User: The target is a DUF4440 domain-containing protein from Hyphomicrobiales, or possibly one domain of it.

Target sequence: MSLNKPDIDMFFALETSLHRPEIRASREVVSDLIADEFIEFGKFGRVYNKQITVEALAGETAQASASLPYVSDFSVRPLSDRVVLVTYKSIRTSADCQNNDETLRSSIWKLMAGRWQMIFHQGTPVPNQ

Starting antibody Fv, heavy chain (HC) and light chain (LC), each numbered sequentially: VH: EVQLVESGGGLVQPGGSLRLSCAASGFDIGYFWMSWVRQAPGKGLEWVATIVPRSSKAYYLDSVKGRFTISRDSSKNTLYLQMNSLRAEDTAVYYCAPLGVILVSYWGQGTLVTVSS VL: DIQMTQSPSSLSASVGDRVTITCKASQNIDRQLAWYQQKPGKAPKTLIYLAINLLTGVPSRFSGSGSGTDFTLTISSLQPEDFATYFCLQDLSFPWTFGQGTKVEIK

Folding the sequences together gives this model.
């Protein structure tokens, strides 16, 4: 199966919408984007489920929403007609602009009941060299 | 192929109402930060309203709050702008487009709204 | 509200010139700035998101830079199709706001 350009754009929009404070603050929207069986392996070794994620995002301060991460190497690979793997690198630059927090990220999206929901996310921090 | 088509513009008297439509094909508008942007004759671009993906929550330019309502109909893949209590200063070409973080440029051709006695 | 100020308001240049357009925000917007191109009688076209990321299909002669309050759009070697008006937009906080625009004209 090959994805057309609008399909790739849709997964980019889905993935990056979860980075925005307006989405993260909304329990309703986050619950719509994340599947009931959602699991995340966070970059610091923590495990999250849907309920933990929804509440953690809704409880964030305005400081946590100051800017979007820099996204590069964005790739969408269909695993089946109803499942895609998304991979990318995210970069958050510290205030001094010399300390980049690079994380390799993967997400699995599944088409369920006519809508795409995230069922898995993992962040793998890139060590400083 | 992606397409956005605005319609519903026209000539209207001050205090009147119009409903603009933006019919989309080739992508699902429910996943995007769909927005209305207007441009008065000979002027720059002005953001008017945005509807949040997967939500009915919306944000508006201060001068249109209470008069304009952005909405979408997912079954028709169509964005709307209900404009009430129109004023001469609302005269512009109205564009629909997803704004924010996006990989590809999707813009309609615009629809002209003229508010004149 | 966040005000966006573009400079210059217009400029004249020749094909092949390096063109620089600036956009200043009234407060820190980090990198949440987009650039748009508009030709007369046409809809805008999105060029850049998050200050520096070119959209698919945008020629590599376009580049964006900056963060915080000062942002720059650069065209490294101006082509005939680049004569247009350019707008910045901050998308950090609502109301989202455009700059006034910069018209790039042939010399």
């Amino acid at each position: 199966m090959s994805l057309n350009k609008p399909d790739i754009d849709m997964f980019f929009a889905l993935e990056t919408s979860l980075h925005r404070p307006e989405i993260r603050a909304s329990r309703e929207v986050v619950s719509d984007l994340i599947a009931d069986e959602f699991i995340e392996f966070g970059k610091f070794g923590r495990v999250y489920n849907k309920q933990i994620t929804v509440e953690a995002l809704a409880g964030e301060t305005a400081q946590a929403s100051a800017s979007l991460p820099y996204v590069s190497d964005f790739s969408v690979r269909p695993l089946s007609d109803r499942v895609v793997l998304v991979t990318y690198k995210s970069i958050r630059t510290s205030a001094d602009c010399q300390n980049n927090d690079e994380t390799l990220r993967s997400s699995i999206w599944k088409l369920m009941a006519g809508r795409w929901q995230m069922i898995f996310h993992q962040g793998t921090p890139v060590p400083n060299q | 192929e992606v397409q956005l088509v605005e319609s519903g513009g026209g000539l209207v008297q001050p205090g009147g109402s119009l409903r603009l439509s933006c019919a989309a094909s080739g992508f699902d508008i429910g996943y995007f930060w769909m927005s209305w942007v207007r441009q008065a004759p000979g002027k720059g671009l002005e953001w008017v309203a945005t509807i949040v993906p997967r939500s009915s929550k919306a944000y508006y330019l201060d001068s249109v709050k209470g008069r304009f309502t952005i909405s979408r109909d997912s079954s028709k893949n169509t964005l709307y702008l209900q404009m009430n209590s129109l004023r001469a200063e609302d005269t512009a070409v109205y564009y629909c487009a997803p704004l924010g973080v996006i990989l590809v440029s999707y813009w309609g051709q615009g629809t002209l709204v003229t508010v004149s006695s | 509200d966040i005000q966006m100020t573009q400079s210059p308001s217009s400029l004249s240049a020749s094909v092949g010139d390096r063109v620089t357009i600036t956009c200043k925000a009234s407060q820190n917007i980090d990198r949440q700035l987009a650039w748009y191109q508009q030709k007369p009688g046409k809809a805008p076209k999105t060029l850049i998101y998050l200050a520096i990321n070119l959209l698919t299909g945008v020629p590599s002669r376009f580049s964006g830079s900056g963060s915080g309050t000062d942002f720059t759009l650069t065209i490294s070697s101006l082509q005939p199709e680049d004569f247009a008006t350019y707008f910045c937009l901050q998308d950090l906080s609502f109301p989202w706001t455009f700059g006034q625009g910069t018209k790039v004209e042939i010399k």

None of these binders has been made or tested; all structures and outcomes are predictions.

What happens in the first trial, HC Y31F?

Advisor: It ranks lower than the starting design, which remains the baseline. HC Tyr31, in CDR-H1, rests against Met10 and Leu14 on a target helix. With phenylalanine there, the complex cannot be placed reliably, so the new contacts are unknown. The substitution removes only the hydroxyl, which suggests that this group matters even beside nonpolar residues.

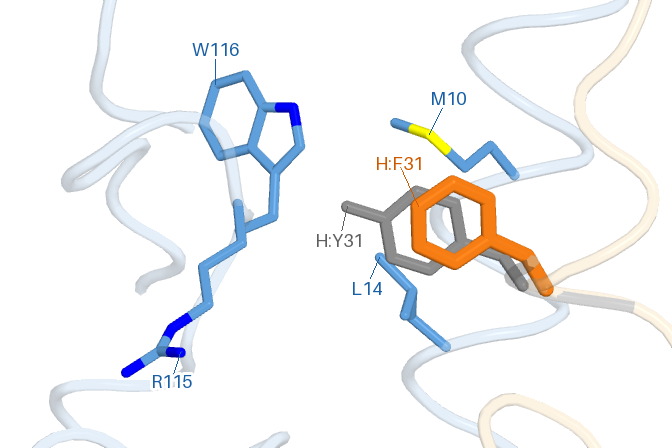
HC Y31F with target Met10, Leu14, Arg115 and Trp116; close-ups show the old side chain in gray, the new one in orange and target residues in blue. These views use one predicted model apiece and draw its polar contacts as dashes; the text goes by what most predictions agree on, which may be fewer bonds.

User: How does HC L103I fare in CDR-H3?

Advisor: The calculation disfavors it. HC Leu103 lies against target Phe12, whereas the isoleucine variant has no dependable binding pose. Both side chains are hydrophobic and equal in size, but isoleucine branches closer to the backbone, a shape that may fit this spot poorly.

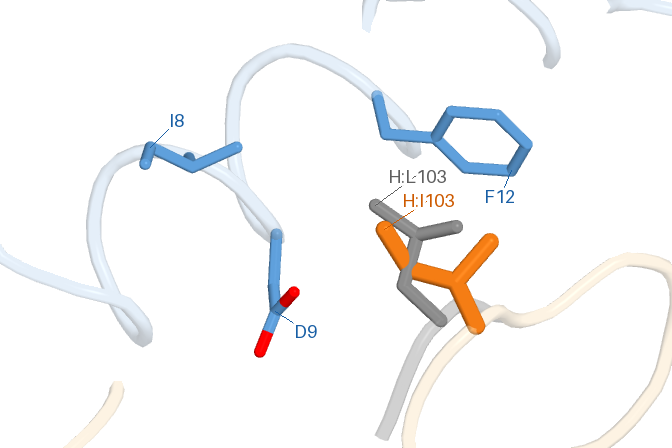
HC L103I with target Ile8, Asp9 and Phe12.

User: What about LC L92Y, in CDR-L3?

Advisor: This variant is predicted to bind more tightly and becomes the baseline. LC Leu92 only grazes target Arg20, Glu22 and Ala66, and tyrosine likewise just brushes Glu22 and Ala66. Its ring and hydroxyl could suit this partly polar edge, but such faint contacts do not explain the gain.

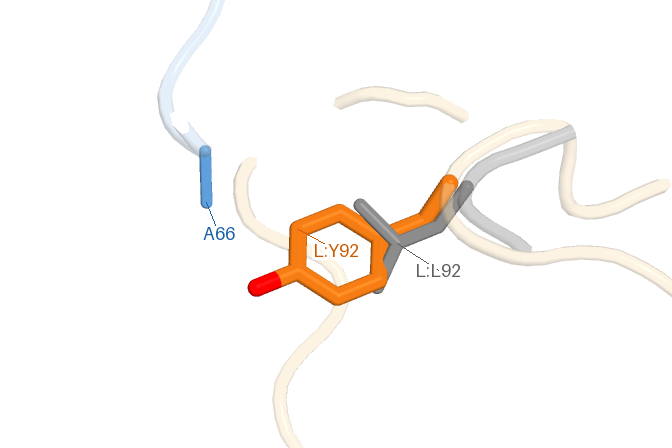
LC L92Y with target Ala66.

User: With LC Tyr92 in place, what does LC Q32E do?

Advisor: It ranks lower and is dropped. LC Gln32, in CDR-L1, sits against target Leu68. Glutamate keeps that contact and adds a salt bridge to target Arg20, while HC Val2 gains contact with target Pro6. The new contacts alone would suggest a gain. One possibility is that stripping water from a charged group beside a leucine costs more than the salt bridge returns.

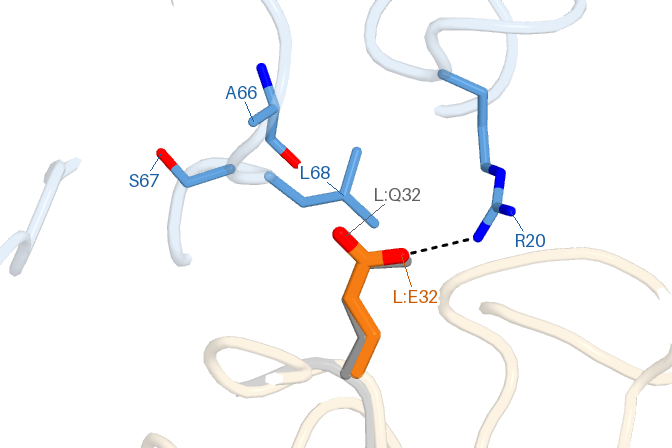
LC Q32E with target Arg20, Ala66, Ser67 and Leu68.

User: And LC D91H, in CDR-L3?

Advisor: The modelled interface improves, so the substitution joins the baseline. LC Asp91 holds target Arg20 through a backbone hydrogen bond and a salt bridge, and histidine keeps only the backbone bond. Elsewhere, HC Tyr31 gains a hydrogen bond to the backbone of target Trp116 and HC Val2 meets target Pro6, while LC Leu50 loses contact with target Leu68.

The gain may come from this wider resettling. Together with the previous trial, it suggests that offering Arg20 an opposite charge is no sure advantage.

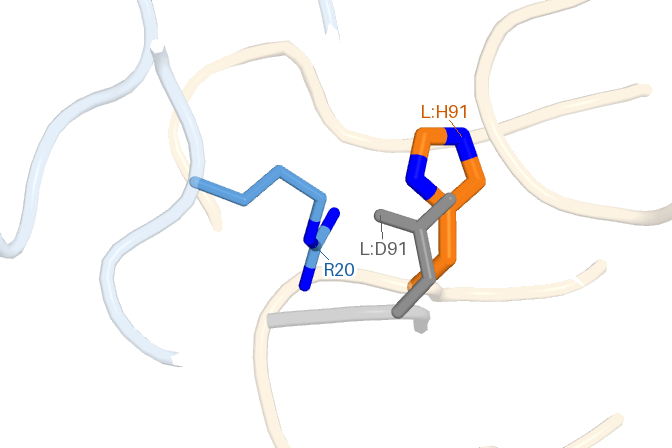
LC D91H with target Arg20.

User: Back in CDR-H3, what is the effect of HC L103N?

Advisor: Binding is predicted to be much weaker, so leucine stays. Asparagine still touches target Phe12, as HC Leu103 does, but HC Phe32 loses its contact with target Asp9. A polar amide is probably a poor replacement for a hydrocarbon surface against that aromatic ring, even when the contact survives.

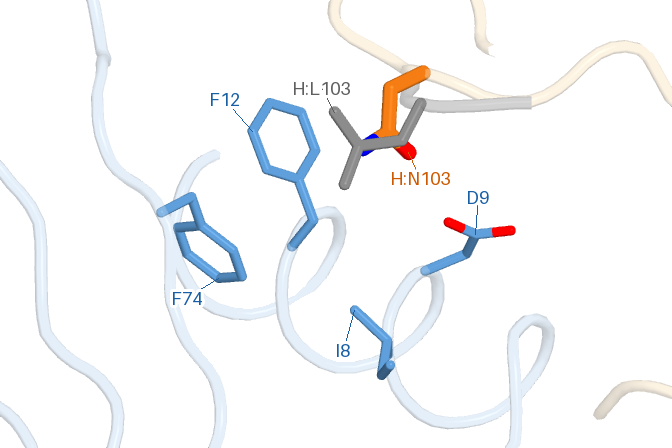
HC L103N with target Ile8, Asp9, Phe12 and Phe74.

User: How does HC Y31M compare with the baseline?

Advisor: It ranks far lower and is discarded. In the baseline, HC Tyr31 nestles against target Met10, Leu14 and Trp116 and hydrogen-bonds to the Trp116 backbone. The methionine variant yields no trustworthy pose. Since phenylalanine also loses here, hydrophobicity alone seems insufficient, and the site probably needs both the ring and its hydroxyl.

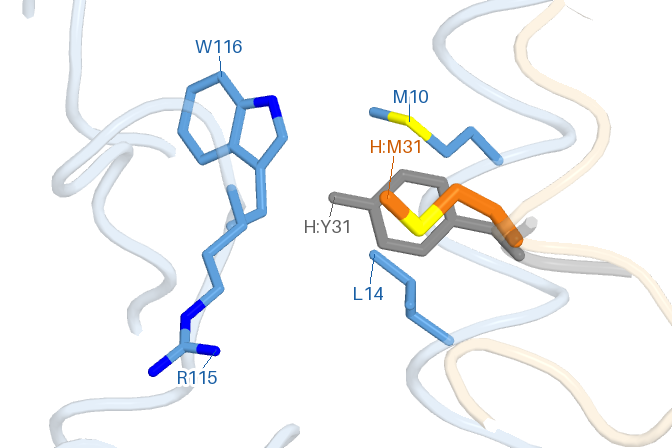
HC Y31M with target Met10, Leu14, Arg115 and Trp116.

User: What comes of LC F94Y, in CDR-L3?

Advisor: The modelled interface deteriorates, and the baseline stands. LC Phe94 leans on target Glu22, and tyrosine keeps that contact while adding a hydrogen bond to it. HC Arg54 also gains a hydrogen bond to the target's Trp116 backbone, and LC His91 gains one to target Arg20.

However, HC Tyr31 loses its bond to the Trp116 backbone, HC Trp33 loses its bond to target Ser17, and HC Tyr59 comes away from Glu22. Those losses plausibly outweigh the additions, so a new hydrogen bond has to be judged across the whole interface.

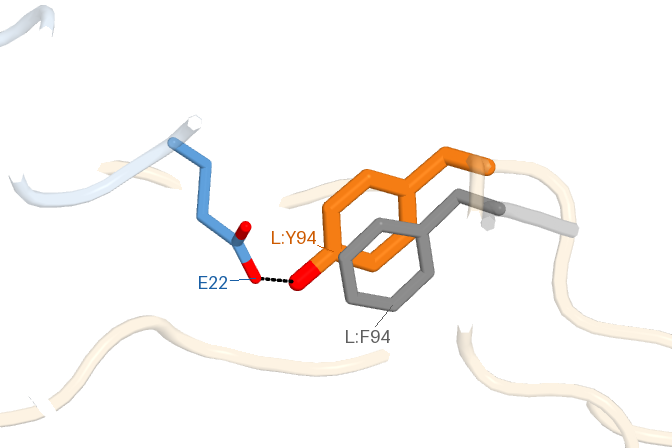
LC F94Y with target Glu22.

User: What does the calculation make of LC R31Y, in CDR-L1?

Advisor: It strongly disfavors the substitution, which is not kept. LC Arg31 lies against Tyr70 on a target strand, and with tyrosine in its place the binding pose is uncertain. Arginine's long, flexible, positively charged side chain may settle against that ring in a way a stiffer aromatic cannot, though there are no new contacts to check this against.

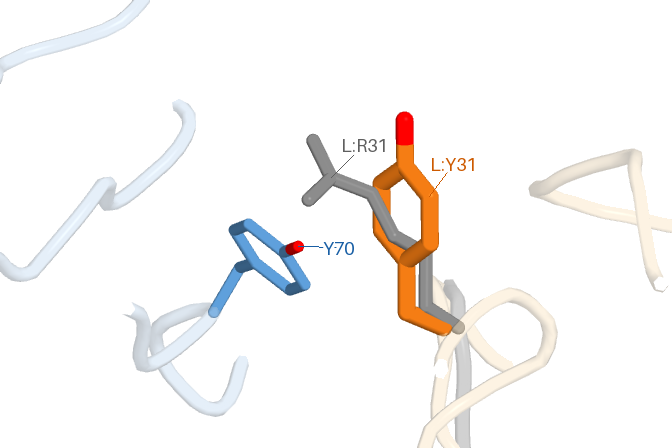
LC R31Y, with the variant laid onto the earlier design's pose, beside target Tyr70.

User: And HC Y106F, in CDR-H3?

Advisor: This variant is predicted to bind far more weakly, so tyrosine is retained. HC Tyr106 hydrogen-bonds to target Asp9, while the phenylalanine variant cannot be positioned with confidence. Only the hydroxyl is missing, which points to its bond with the aspartate as an important anchor.

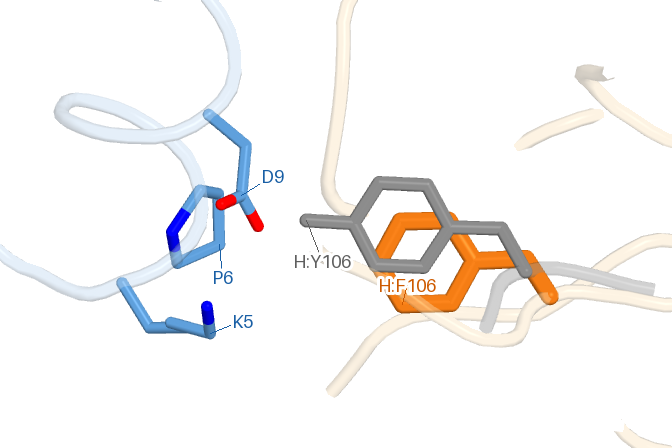
HC Y106F with target Lys5, Pro6 and Asp9.

User: What happens with HC F27Y, in CDR-H1?

Advisor: The design ranks much lower, leaving the baseline unchanged. Phenylalanine and tyrosine both just skim target Pro6, so the contacts do not account for the drop. This position often helps support the CDR-H1 loop, and an added hydroxyl might disturb that role.

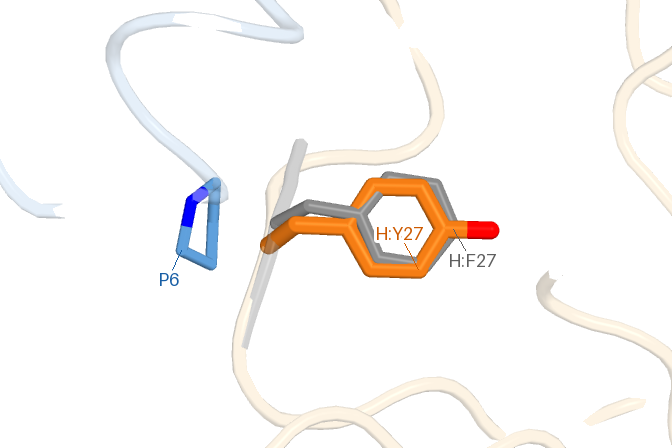
HC F27Y with target Pro6.

User: How does HC V104S do, in CDR-H3?

Advisor: It is favored by the calculation and carried forward. HC Val104 presses against target Lys5 and Asp9, both charged. Serine gives up that packing and hydrogen-bonds to Asp9, and HC Tyr106 now also rests against the aspartate. A small hydrogen-bond donor probably suits the carboxylate better than valine's methyl groups do.

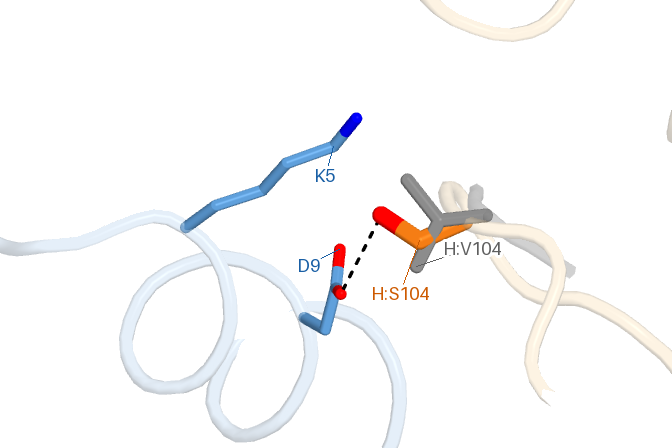
HC V104S with target Lys5 and Asp9.

User: With HC Ser104 beside it, what does HC L103M do?

Advisor: Predicted binding tightens, making this the new baseline. HC Leu103 reaches only target Phe12, whereas methionine contacts Ile8 and Phe74 as well. HC Trp33 also gains packing against target Ser17.

The three target residues around the methionine form a hydrophobic patch, which a long, unbranched side chain seems able to cover more fully. That reading also fits the losses with branched isoleucine and with short, polar asparagine.

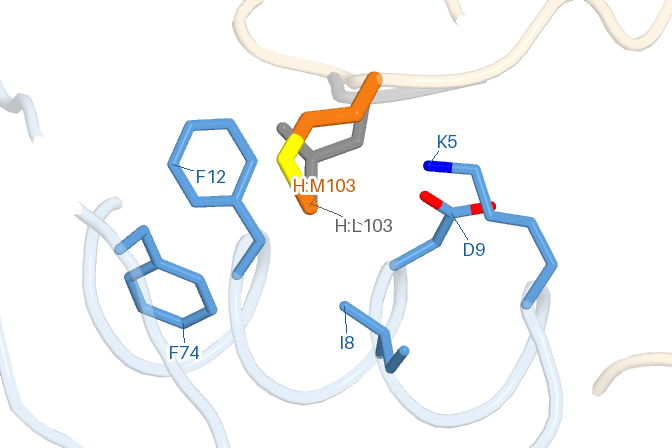
HC L103M with target Lys5, Ile8, Asp9, Phe12 and Phe74.

User: And LC Y92W, in CDR-L3?

Advisor: It ranks about level with the baseline, so tyrosine stays. By now, LC Tyr92 bonds through its backbone to target Arg20, hydrogen-bonds to the backbone of target Ala66 and touches target Leu68. Tryptophan keeps the Arg20 bond and the Leu68 contact, but trades the Ala66 bond for packing on Ala66 and Ser67.

Elsewhere, HC Val52 gains contact with target Ile23, HC Val101 leaves target Thr16, and LC Asp30 loses its hydrogen bond to the Leu68 backbone. The gains and losses appear to cancel.

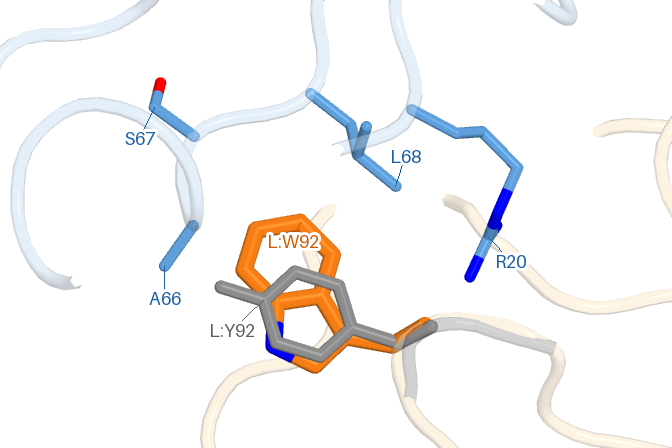
LC Y92W with target Arg20, Ala66, Ser67 and Leu68.

User: Which design is best overall?

Advisor: The one combining LC L92Y, LC D91H, HC V104S and HC L103M. It ranks far higher than the starting design, and its interface is predicted with confidence.

Final sequence: VH: EVQLVESGGGLVQPGGSLRLSCAASGFDIGYFWMSWVRQAPGKGLEWVATIVPRSSKAYYLDSVKGRFTISRDSSKNTLYLQMNSLRAEDTAVYYCAPLGVIMSSYWGQGTLVTVSS VL: DIQMTQSPSSLSASVGDRVTITCKASQNIDRQLAWYQQKPGKAPKTLIYLAINLLTGVPSRFSGSGSGTDFTLTISSLQPEDFATYFCLQHYSFPWTFGQGTKVEIK

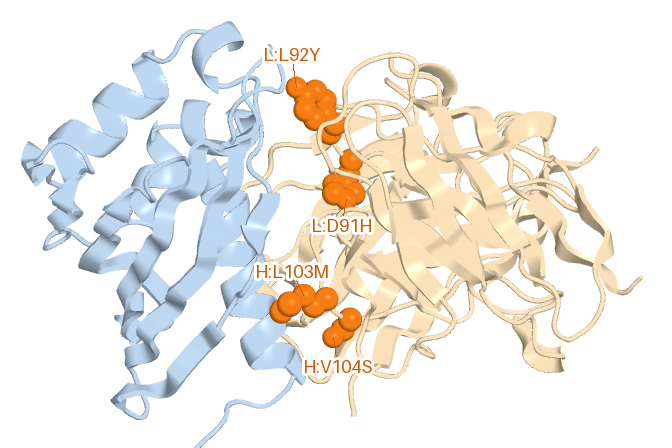
The whole final complex, with the target in pale blue, the binder in pale orange and side chains that differ from the start as orange spheres.

User: What does this target want from a binder?

Advisor: The predictions favor matching neighboring patches with different chemistry. Target Ile8, Phe12 and Phe74 suit a long, flexible hydrophobe, HC Met103, while the adjacent Asp9 suits hydroxyl donors, HC Ser104 and Tyr106. HC Tyr31 serves both needs, covering target Met10 and Leu14 while bonding to the Trp116 backbone.

On the light chain, the calculation prefers LC Arg31 against target Tyr70, neutral Gln32 against target Leu68, and Phe94 against target Glu22. Near target Arg20, it favors histidine at LC 91 and a large aromatic at LC 92, both bonding through their backbones. HC Trp33 on target Ser17, Arg20 and Ile23, and the salt bridge from HC Arg54 to target Asp32, also belong to the final interface, though no trial varies them.

The predictions argue against removing the hydroxyl at HC 31 or 106, adding one at HC 27 or LC 94, putting isoleucine or asparagine at HC 103, or putting tyrosine at LC 31. They also disfavor acidic side chains at LC 32 and 91, even though these can form salt bridges with target Arg20.